The target is translation initiation factor 1A from an archaeon of the TACK group. The site is a surface of β-strands bearing an isoleucine, a threonine, a glutamine and a pair of lysines, with a glutamate in an adjoining loop. The binder is a 115-residue nanobody, numbered sequentially rather than by an antibody scheme.

Target sequence: MSKNEEKSNKELVLPTEGQVVGIITQLLGFNRVKVKCADGKTRVCRIPGKMIKKVWLKEGDVVLVAPWEFQYDEKGDIIWRYEKNEIKELKERGLLGVLA

Starting nanobody: QVQLQESGGGLVQAGGSLRLSCAVSGIIAGSYTAYWYRQAPGKQRELVAIILKSGGTYYADSAKGRFTISRDNTKNTVYLQMDNLKPEDTAVYYCNAEKGLNSYWGQGTQVTVSS

Backbone model:
């Protein structure tokens, strides 16, 4: 009877295949940020236009990255910004990788 | 032009402490993100700690509570204070600085923790 553990899953955006969590380490201008990712890669990531209008990103934010199919190790898109309670849950699930 | 030079490594007994220094030249103090990495023999290099330009810090789980990254902008030097050292902390420790799209590495300093 472990169903009680499922009640928060609908609120937490999880990495799907190919996606990875990371920490913003630099703001690069021109809607780009440098992200140190849980898979150990450092990526230059684009901030999509819809996200720019709704979310202000800063150094230290924990984000979900969708790496580009081309230049997978070097580039990606930011698709989500995590809040503190979500970061704690990511740690508990082991999704921070080398960032734990 | 840009140079990172680590120092402060050595042999220490388990439970001991070391303070690593990374002297940085060619980049303006406070303008870069700094990192400590380590690599044990036969293993992949792993992140140990991050210090952001703002002073915010992050630590790998293996370092949390024992290691402290810091910087002194008047000396343009990044530090890693390592306390309660364990044999599994034995590795070459590397300083890394990133500014914009550029990434700069030191040559590393050996830390050996004896049991």
């Amino acid at each position: 009877m472990s169903k009680n553990e499922e009640k928060s899953n609908k609120e937490l955006v999880l990495p799907t295949e190919g996606q990875v969590v990371g920490i913003i380490t630099q703001l690069l201008g021109f809607n780009r940020v440098k992200v140190k990712c849980a898979d150990g890669k450092t990526r230059v990531c684009r901030i999509p236009g819809k996200m720019i209008k709704k979310v202000w990103l800063k150094e230290g934010d924990v984000v979900l990255v969708a790496p580009w199919e081309f230049q997978y190790d070097e580039k990606g898109d930011i698709i989500w910004r995590y809040e503190k309670n979500e970061i704690k849950e990511l740690k508990e699930r082991g999704l921070l990788g080398v960032l734990a | 032009q840009v140079q990172l030079q680590e120092s402060g490594g050595g042999l220490v007994q388990a439970g001991g402490s070391l303070r690593l220094s990374c002297a940085v030249s060619g980049i303006i103090a406070g303008s870069y993100t700094a990192y400590w990495y380590r690599q044990a023999p036969g293993k992949q290099r792993e992140l140990v700690a991050i210090i952001l330009k703002s002073g915010g810090t992050y630590y790998a789980d293996s370092a949390k509570g024992r290691f402290t990254i810091s910087r002194d902008n008047t000396k343009n030097t990044v530090y890693l204070q390592m306390d309660n050292l364990k044999p599994e902390d034995t590795a070459v420790y590397y300083c890394n600085a990133e500014k914009g799209l550029n990434s700069y590495w030191g040559q590393g300093t050996q830390v050996t923790v004896s049991s």

All structures and binding effects described here are computed, not measured. Each candidate is made from the working design, the best so far, and compared with it. Substitutions always refer to the binder.

## Candidate 1

E98→D + L101→T changes CDR3. E98 forms a salt bridge with target K34 and a backbone hydrogen bond to Q26, while L101 grazes target L28, K34 and V44. The bottom line is poorer predicted binding. No reliable pose emerges. The shorter aspartate may struggle to reach K34, but the two effects cannot be separated.

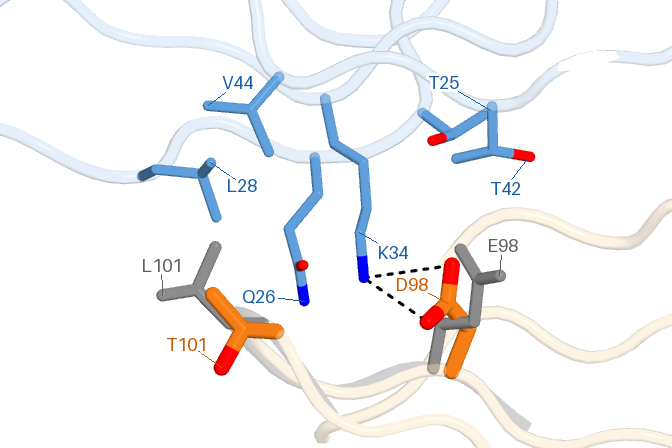
E98→D + L101→T near target Q26, L28 and K34, with old side chains gray, new ones orange and target residues blue. The close-ups each come from a single predicted structure, whose polar contacts are dashed; the text follows the consensus of the predictions, so the two can differ.

## Candidate 2

L52→Y + E98→H replaces a CDR2 leucine lying against target T25 and E59, along with the partner of target K34. If these substitutions were made, binding would probably be severely compromised. The binder finds no convincing placement. Crowding by tyrosine and loss of the salt bridge are both plausible causes.

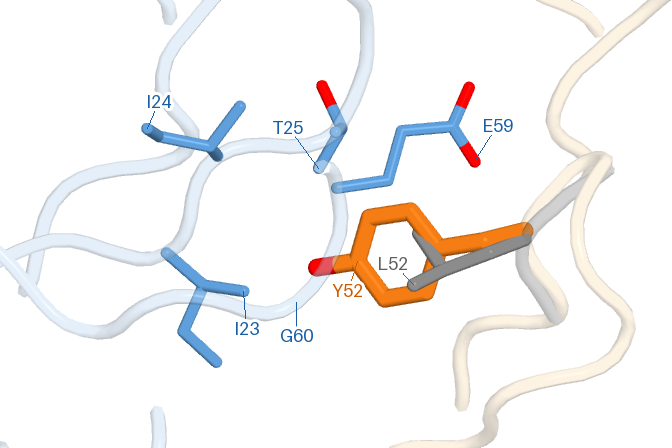
L52→Y, laid onto the earlier pose, near target T25 and E59.

## Candidate 3

G100→R + L101→R alters a CDR3 glycine whose backbone hydrogen-bonds to target Q26 and K34, and the lightly engaged leucine next to it. When the pair is modeled, the complex is strongly destabilized. Its pose is uncertain. Two bulky cations probably fit poorly beside target K34.

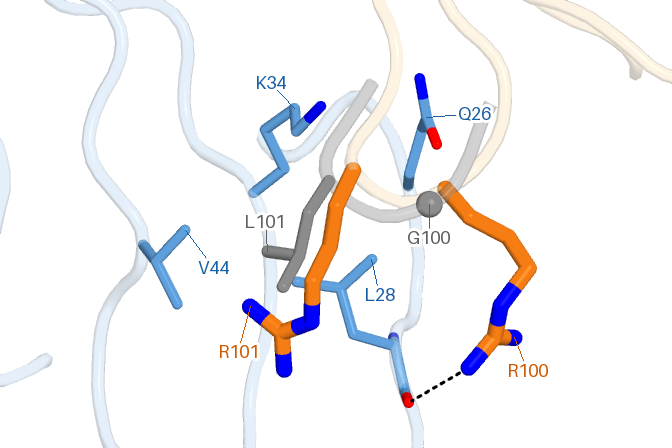
G100→R + L101→R near target Q26, L28, K34 and V44.

## Candidate 4

L52→D + Y58→L changes two CDR2 contacts. L52 rests on target T25 and E59, while Y58 covers target I23 and hydrogen-bonds to the G60 backbone. In this variant, predicted recognition of the target is poorer. No dependable pose results. Aspartate may repel E59, although the loss of the ring could also contribute.

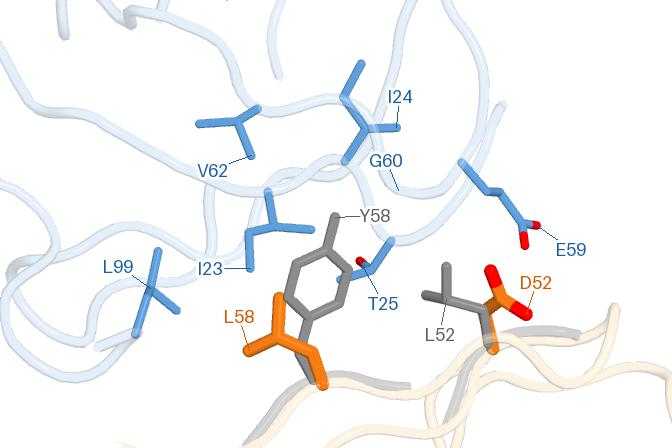
L52→D + Y58→L, laid onto the earlier pose, near target I23, T25, E59 and G60.

## Candidate 5

S54→L + Y58→P replaces a CDR2 serine that brushes target E59 and the tyrosine contacting target I23 and G60. For this pair, predicted binding is roughly steady. L54 lies against E59 and hydrogen-bonds to it through the backbone. P58 keeps the I23 contact without the G60 bond, and binder Y35 loses its hydrogen bond to target T25. Gains and losses may cancel.

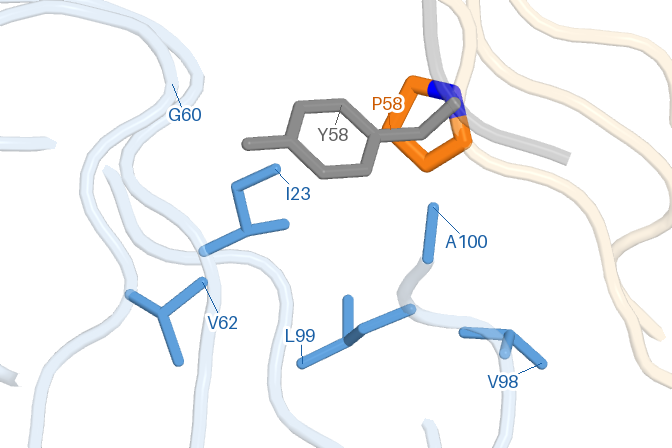
Y58→P near target I23, G60 and L99.

## Candidate 6

Y58→S removes the ring that covers target I23 and holds a hydroxyl against the G60 backbone. The net result is weaker predicted binding, without a well-defined pose. A small polar side chain probably cannot supply the nonpolar contact with I23 that both tyrosine and proline make.

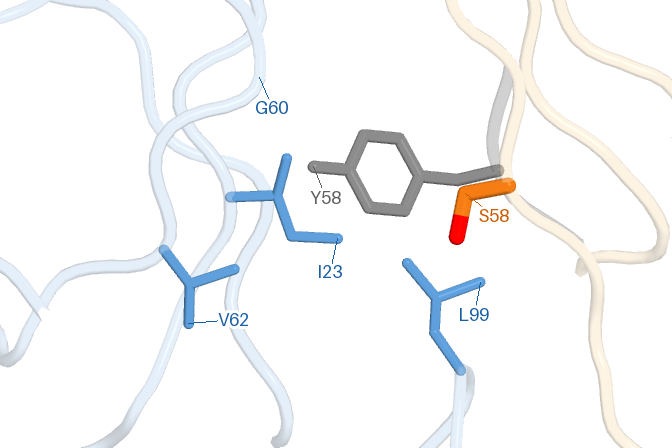
Y58→S near target I23 and G60.

## Candidate 7

S54→G removes a side chain in marginal contact with target E59. If it were made, binding would probably be almost untouched. Glycine makes similarly faint contact, which suggests that the serine contributes little.

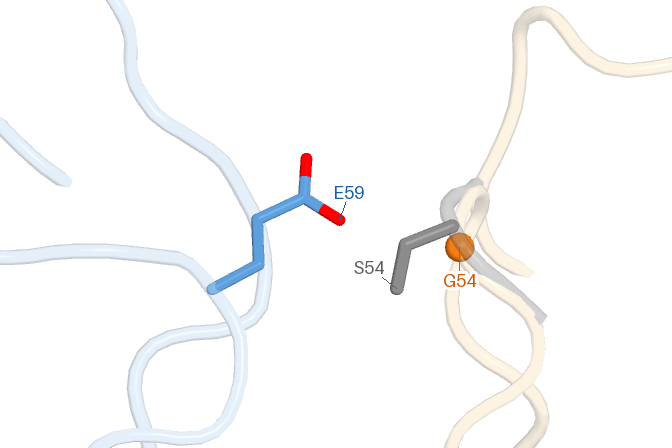
S54→G near target E59.

## Candidate 8

Y59→R changes a CDR2 residue that skims target L99 and A100. When it is modeled, the complex is essentially unaffected. R59 gains a backbone-to-backbone hydrogen bond with A100, perhaps offset by losses elsewhere. Binder Y35 and K64 give up their hydrogen bonds to target T25 and A100, respectively, and binder K53 stops packing against target E59. The working design is still the starting nanobody.

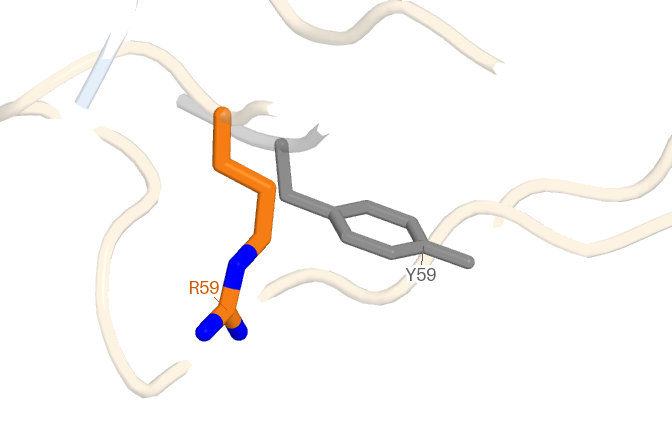
Y59→R, with no target residue close enough to be drawn.

## Candidate 9

G56→Q + N102→D replaces a CDR2 glycine with no consistent target contact and a CDR3 asparagine that grazes target K34. In this variant, predicted recognition is improved, and it becomes the working design. Q56 lightly touches target E59 and G60, D102 stays at the fringe of K34, and binder K53 loses its packing against E59. These contacts do not explain the gain. Attraction between D102 and K34 may help, but neither substitution is tested alone.

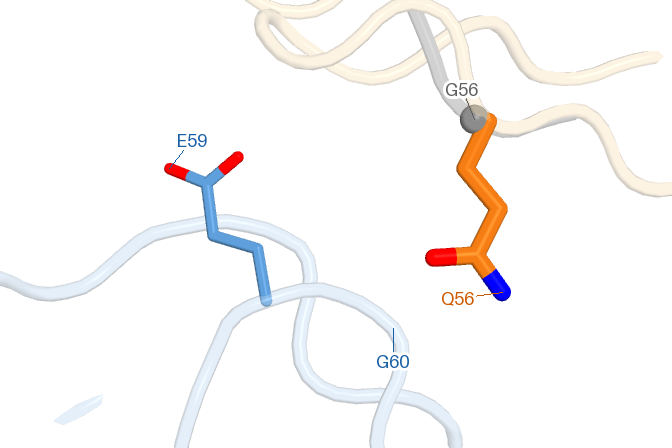
G56→Q near target E59 and G60.

## Candidate 10

L52→R substitutes the leucine resting on target T25 and E59. For L52→R, predicted binding is much lower, and no credible pose is found. Although arginine could in principle pair with E59, the position seems to need compact nonpolar packing, consistent with the earlier tyrosine and aspartate variants.

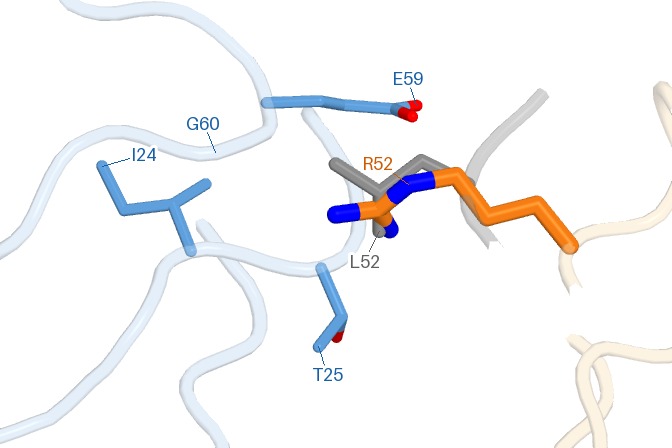
L52→R near target T25, E59 and G60.

## Candidate 11

E98→Y replaces the glutamate paired with target K34. The bottom line is far poorer predicted binding, with the pose unresolved. Tyrosine adds bulk and cannot form the salt bridge. Taken with the aspartate and histidine variants, this suggests that both charge and reach matter here.

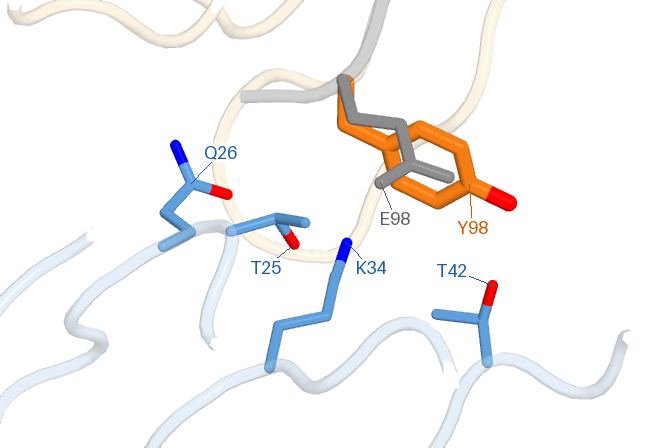
E98→Y, laid onto the earlier pose, near target Q26 and K34.

## Candidate 12

G100→R, now alone, adds a side chain where the binder backbone bonds to target Q26 and K34. If it were made, binding would probably be compromised. R100 keeps both bonds and adds one to the target L28 backbone, so the contacts do not account for the decline. Loop strain or charge repulsion from K34 may be responsible.

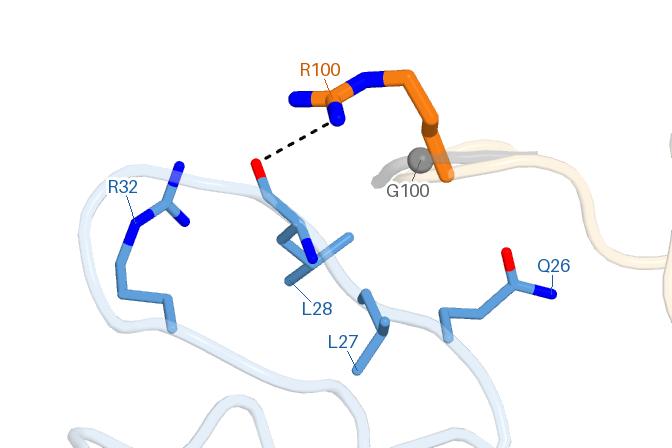
G100→R near target Q26, L28 and R32.

## Candidate 13

Y58→F removes only the hydroxyl from a ring that lies on target I23 and G60 and hydrogen-bonds to the G60 backbone. When it is modeled, the complex is stabilized, and the substitution is carried forward. F58 keeps both packing contacts without the hydrogen bond. The hydroxyl may cost more to strip of water than its bond repays.

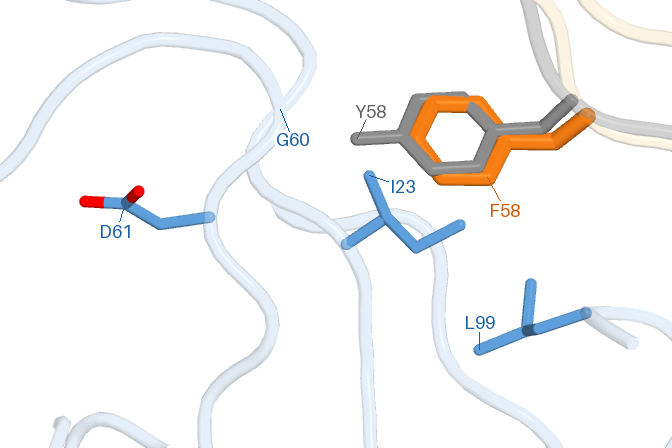
Y58→F near target I23, G60 and L99.

## Candidate 14

G100→D places an acid at the glycine whose backbone engages target Q26 and K34. In this variant, predicted recognition is poorer than in the working design. D100 retains those bonds and adds another to Q26. Since both charges fare worse despite an extra hydrogen bond, the loop may depend on glycine's small size or backbone freedom.

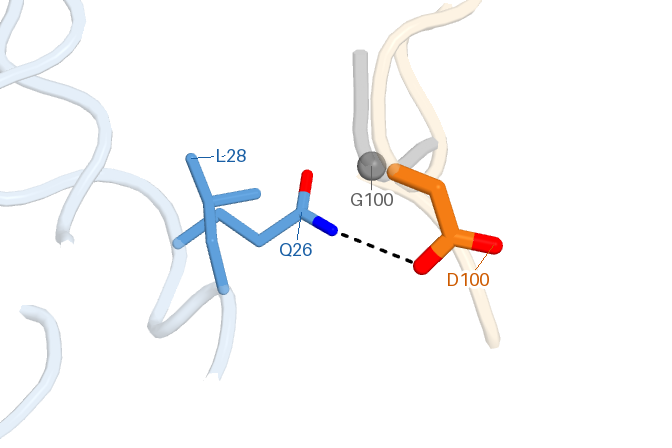
G100→D near target Q26 and L28.

## Candidate 15

F58→Y + L101→I restores the hydroxyl on the ring covering target I23 and G60, and reshapes the leucine skimming target L28, K34 and V44. For this pair, predicted binding is much lower. Y58 regains the G60 hydrogen bond but no longer packs against that residue, and I101 loses touch with V44. The reversal probably explains part of the drop, and β-branching beside binder G100 may add to it.

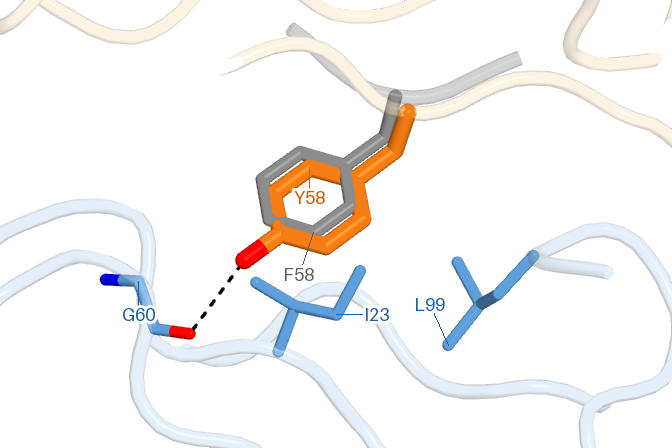
F58→Y near target I23, G60 and L99.

## Candidate 16

G100→E puts a longer acid at the backbone contact with target Q26 and K34. The net result is much weaker predicted binding. No trustworthy pose remains, again suggesting that this part of CDR3 accommodates side chains poorly.

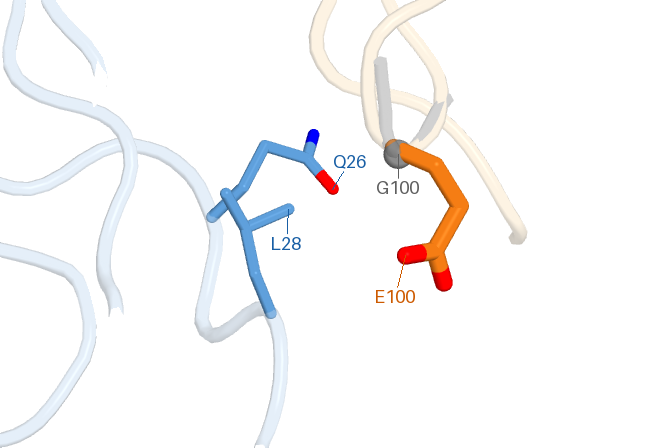
G100→E, laid onto the earlier pose, near target Q26 and L28.

## Candidate 17

Y35→A truncates a CDR1 tyrosine that initially hydrogen-bonds to target T25 but in the working design leans on target K36. If it were made, binding would probably be greatly improved, and this becomes the working design.

A35 still contacts K36. Binder T33 now packs against target T25, and framework Y37 settles on target G40 and hydrogen-bonds to T42. Binder L47 loses its K36 contact, and E98 its backbone bond to target Q26. The large ring may have been keeping its neighbors from seating closely.

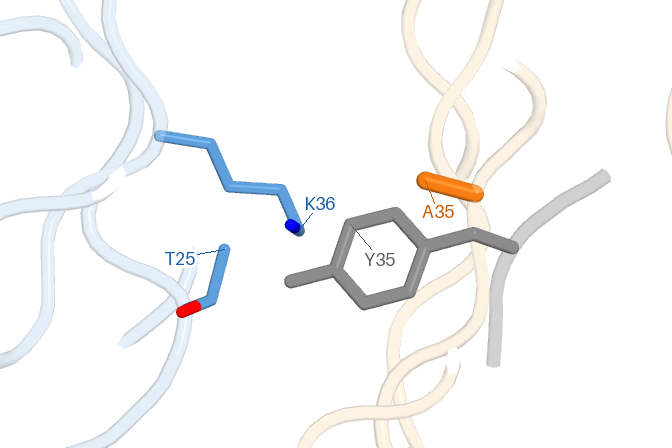
Y35→A near target T25 and K36.

## Candidate 18

I50→A + G100→D shrinks a CDR2 isoleucine lying against target I23 and K36, and replaces the glycine bonded to target Q26 and K34. When the pair is modeled, the complex is strongly destabilized and has no reliable pose. G100→D is already unfavorable alone, and trimming I50 may also leave a cavity.

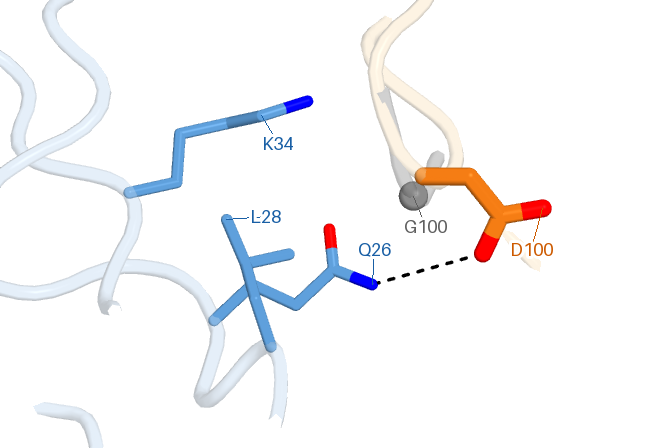
G100→D near target Q26, L28 and K34.

## The resulting design

The best design overall is candidate 17, which carries Y35→A + G56→Q + Y58→F + N102→D. Its predicted binding is far better than that of the starting nanobody, and its interface is modeled with confidence.

Final nanobody: QVQLQESGGGLVQAGGSLRLSCAVSGIIAGSYTAAWYRQAPGKQRELVAIILKSGQTFYADSAKGRFTISRDNTKNTVYLQMDNLKPEDTAVYYCNAEKGLDSYWGQGTQVTVSS

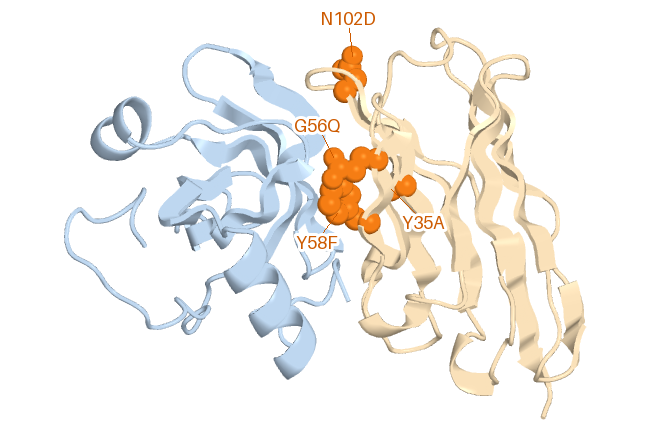
The final complex, with the target pale blue, the binder pale orange and the side chains that differ from the start shown as orange spheres.

## What the predictions favor

Around target K34 and K36, the predictions favor an acidic, polar partner. Binder E98 forms salt bridges with both lysines, N96 and Y37 hydrogen-bond to K36, and the backbones of G100 and D102 bond to K34. Glutamate is preferred at 98 and glycine at 100. A small side chain at 35 appears to let T33 and Y37 fit closely against the target.

Around target I23 and T25, they favor nonpolar packing, with leucine at binder position 52, phenylalanine at 58 and, less certainly, isoleucine at 50. Binder K53 supplies a positive charge for target E59, and binder Y59 and D61 make backbone bonds to target L99 and G97. Positions 54 and 59 seem tolerant, while Q56 and D102 are supported only as a pair.

The predictions argue against tyrosine at 35, charged or bulky residues at 52, a small polar residue at 58, loss of the glutamate at 98 and any of the side chains tried at 100. An added hydrogen bond is not enough by itself, and the two single substitutions that improve predicted binding both remove atoms.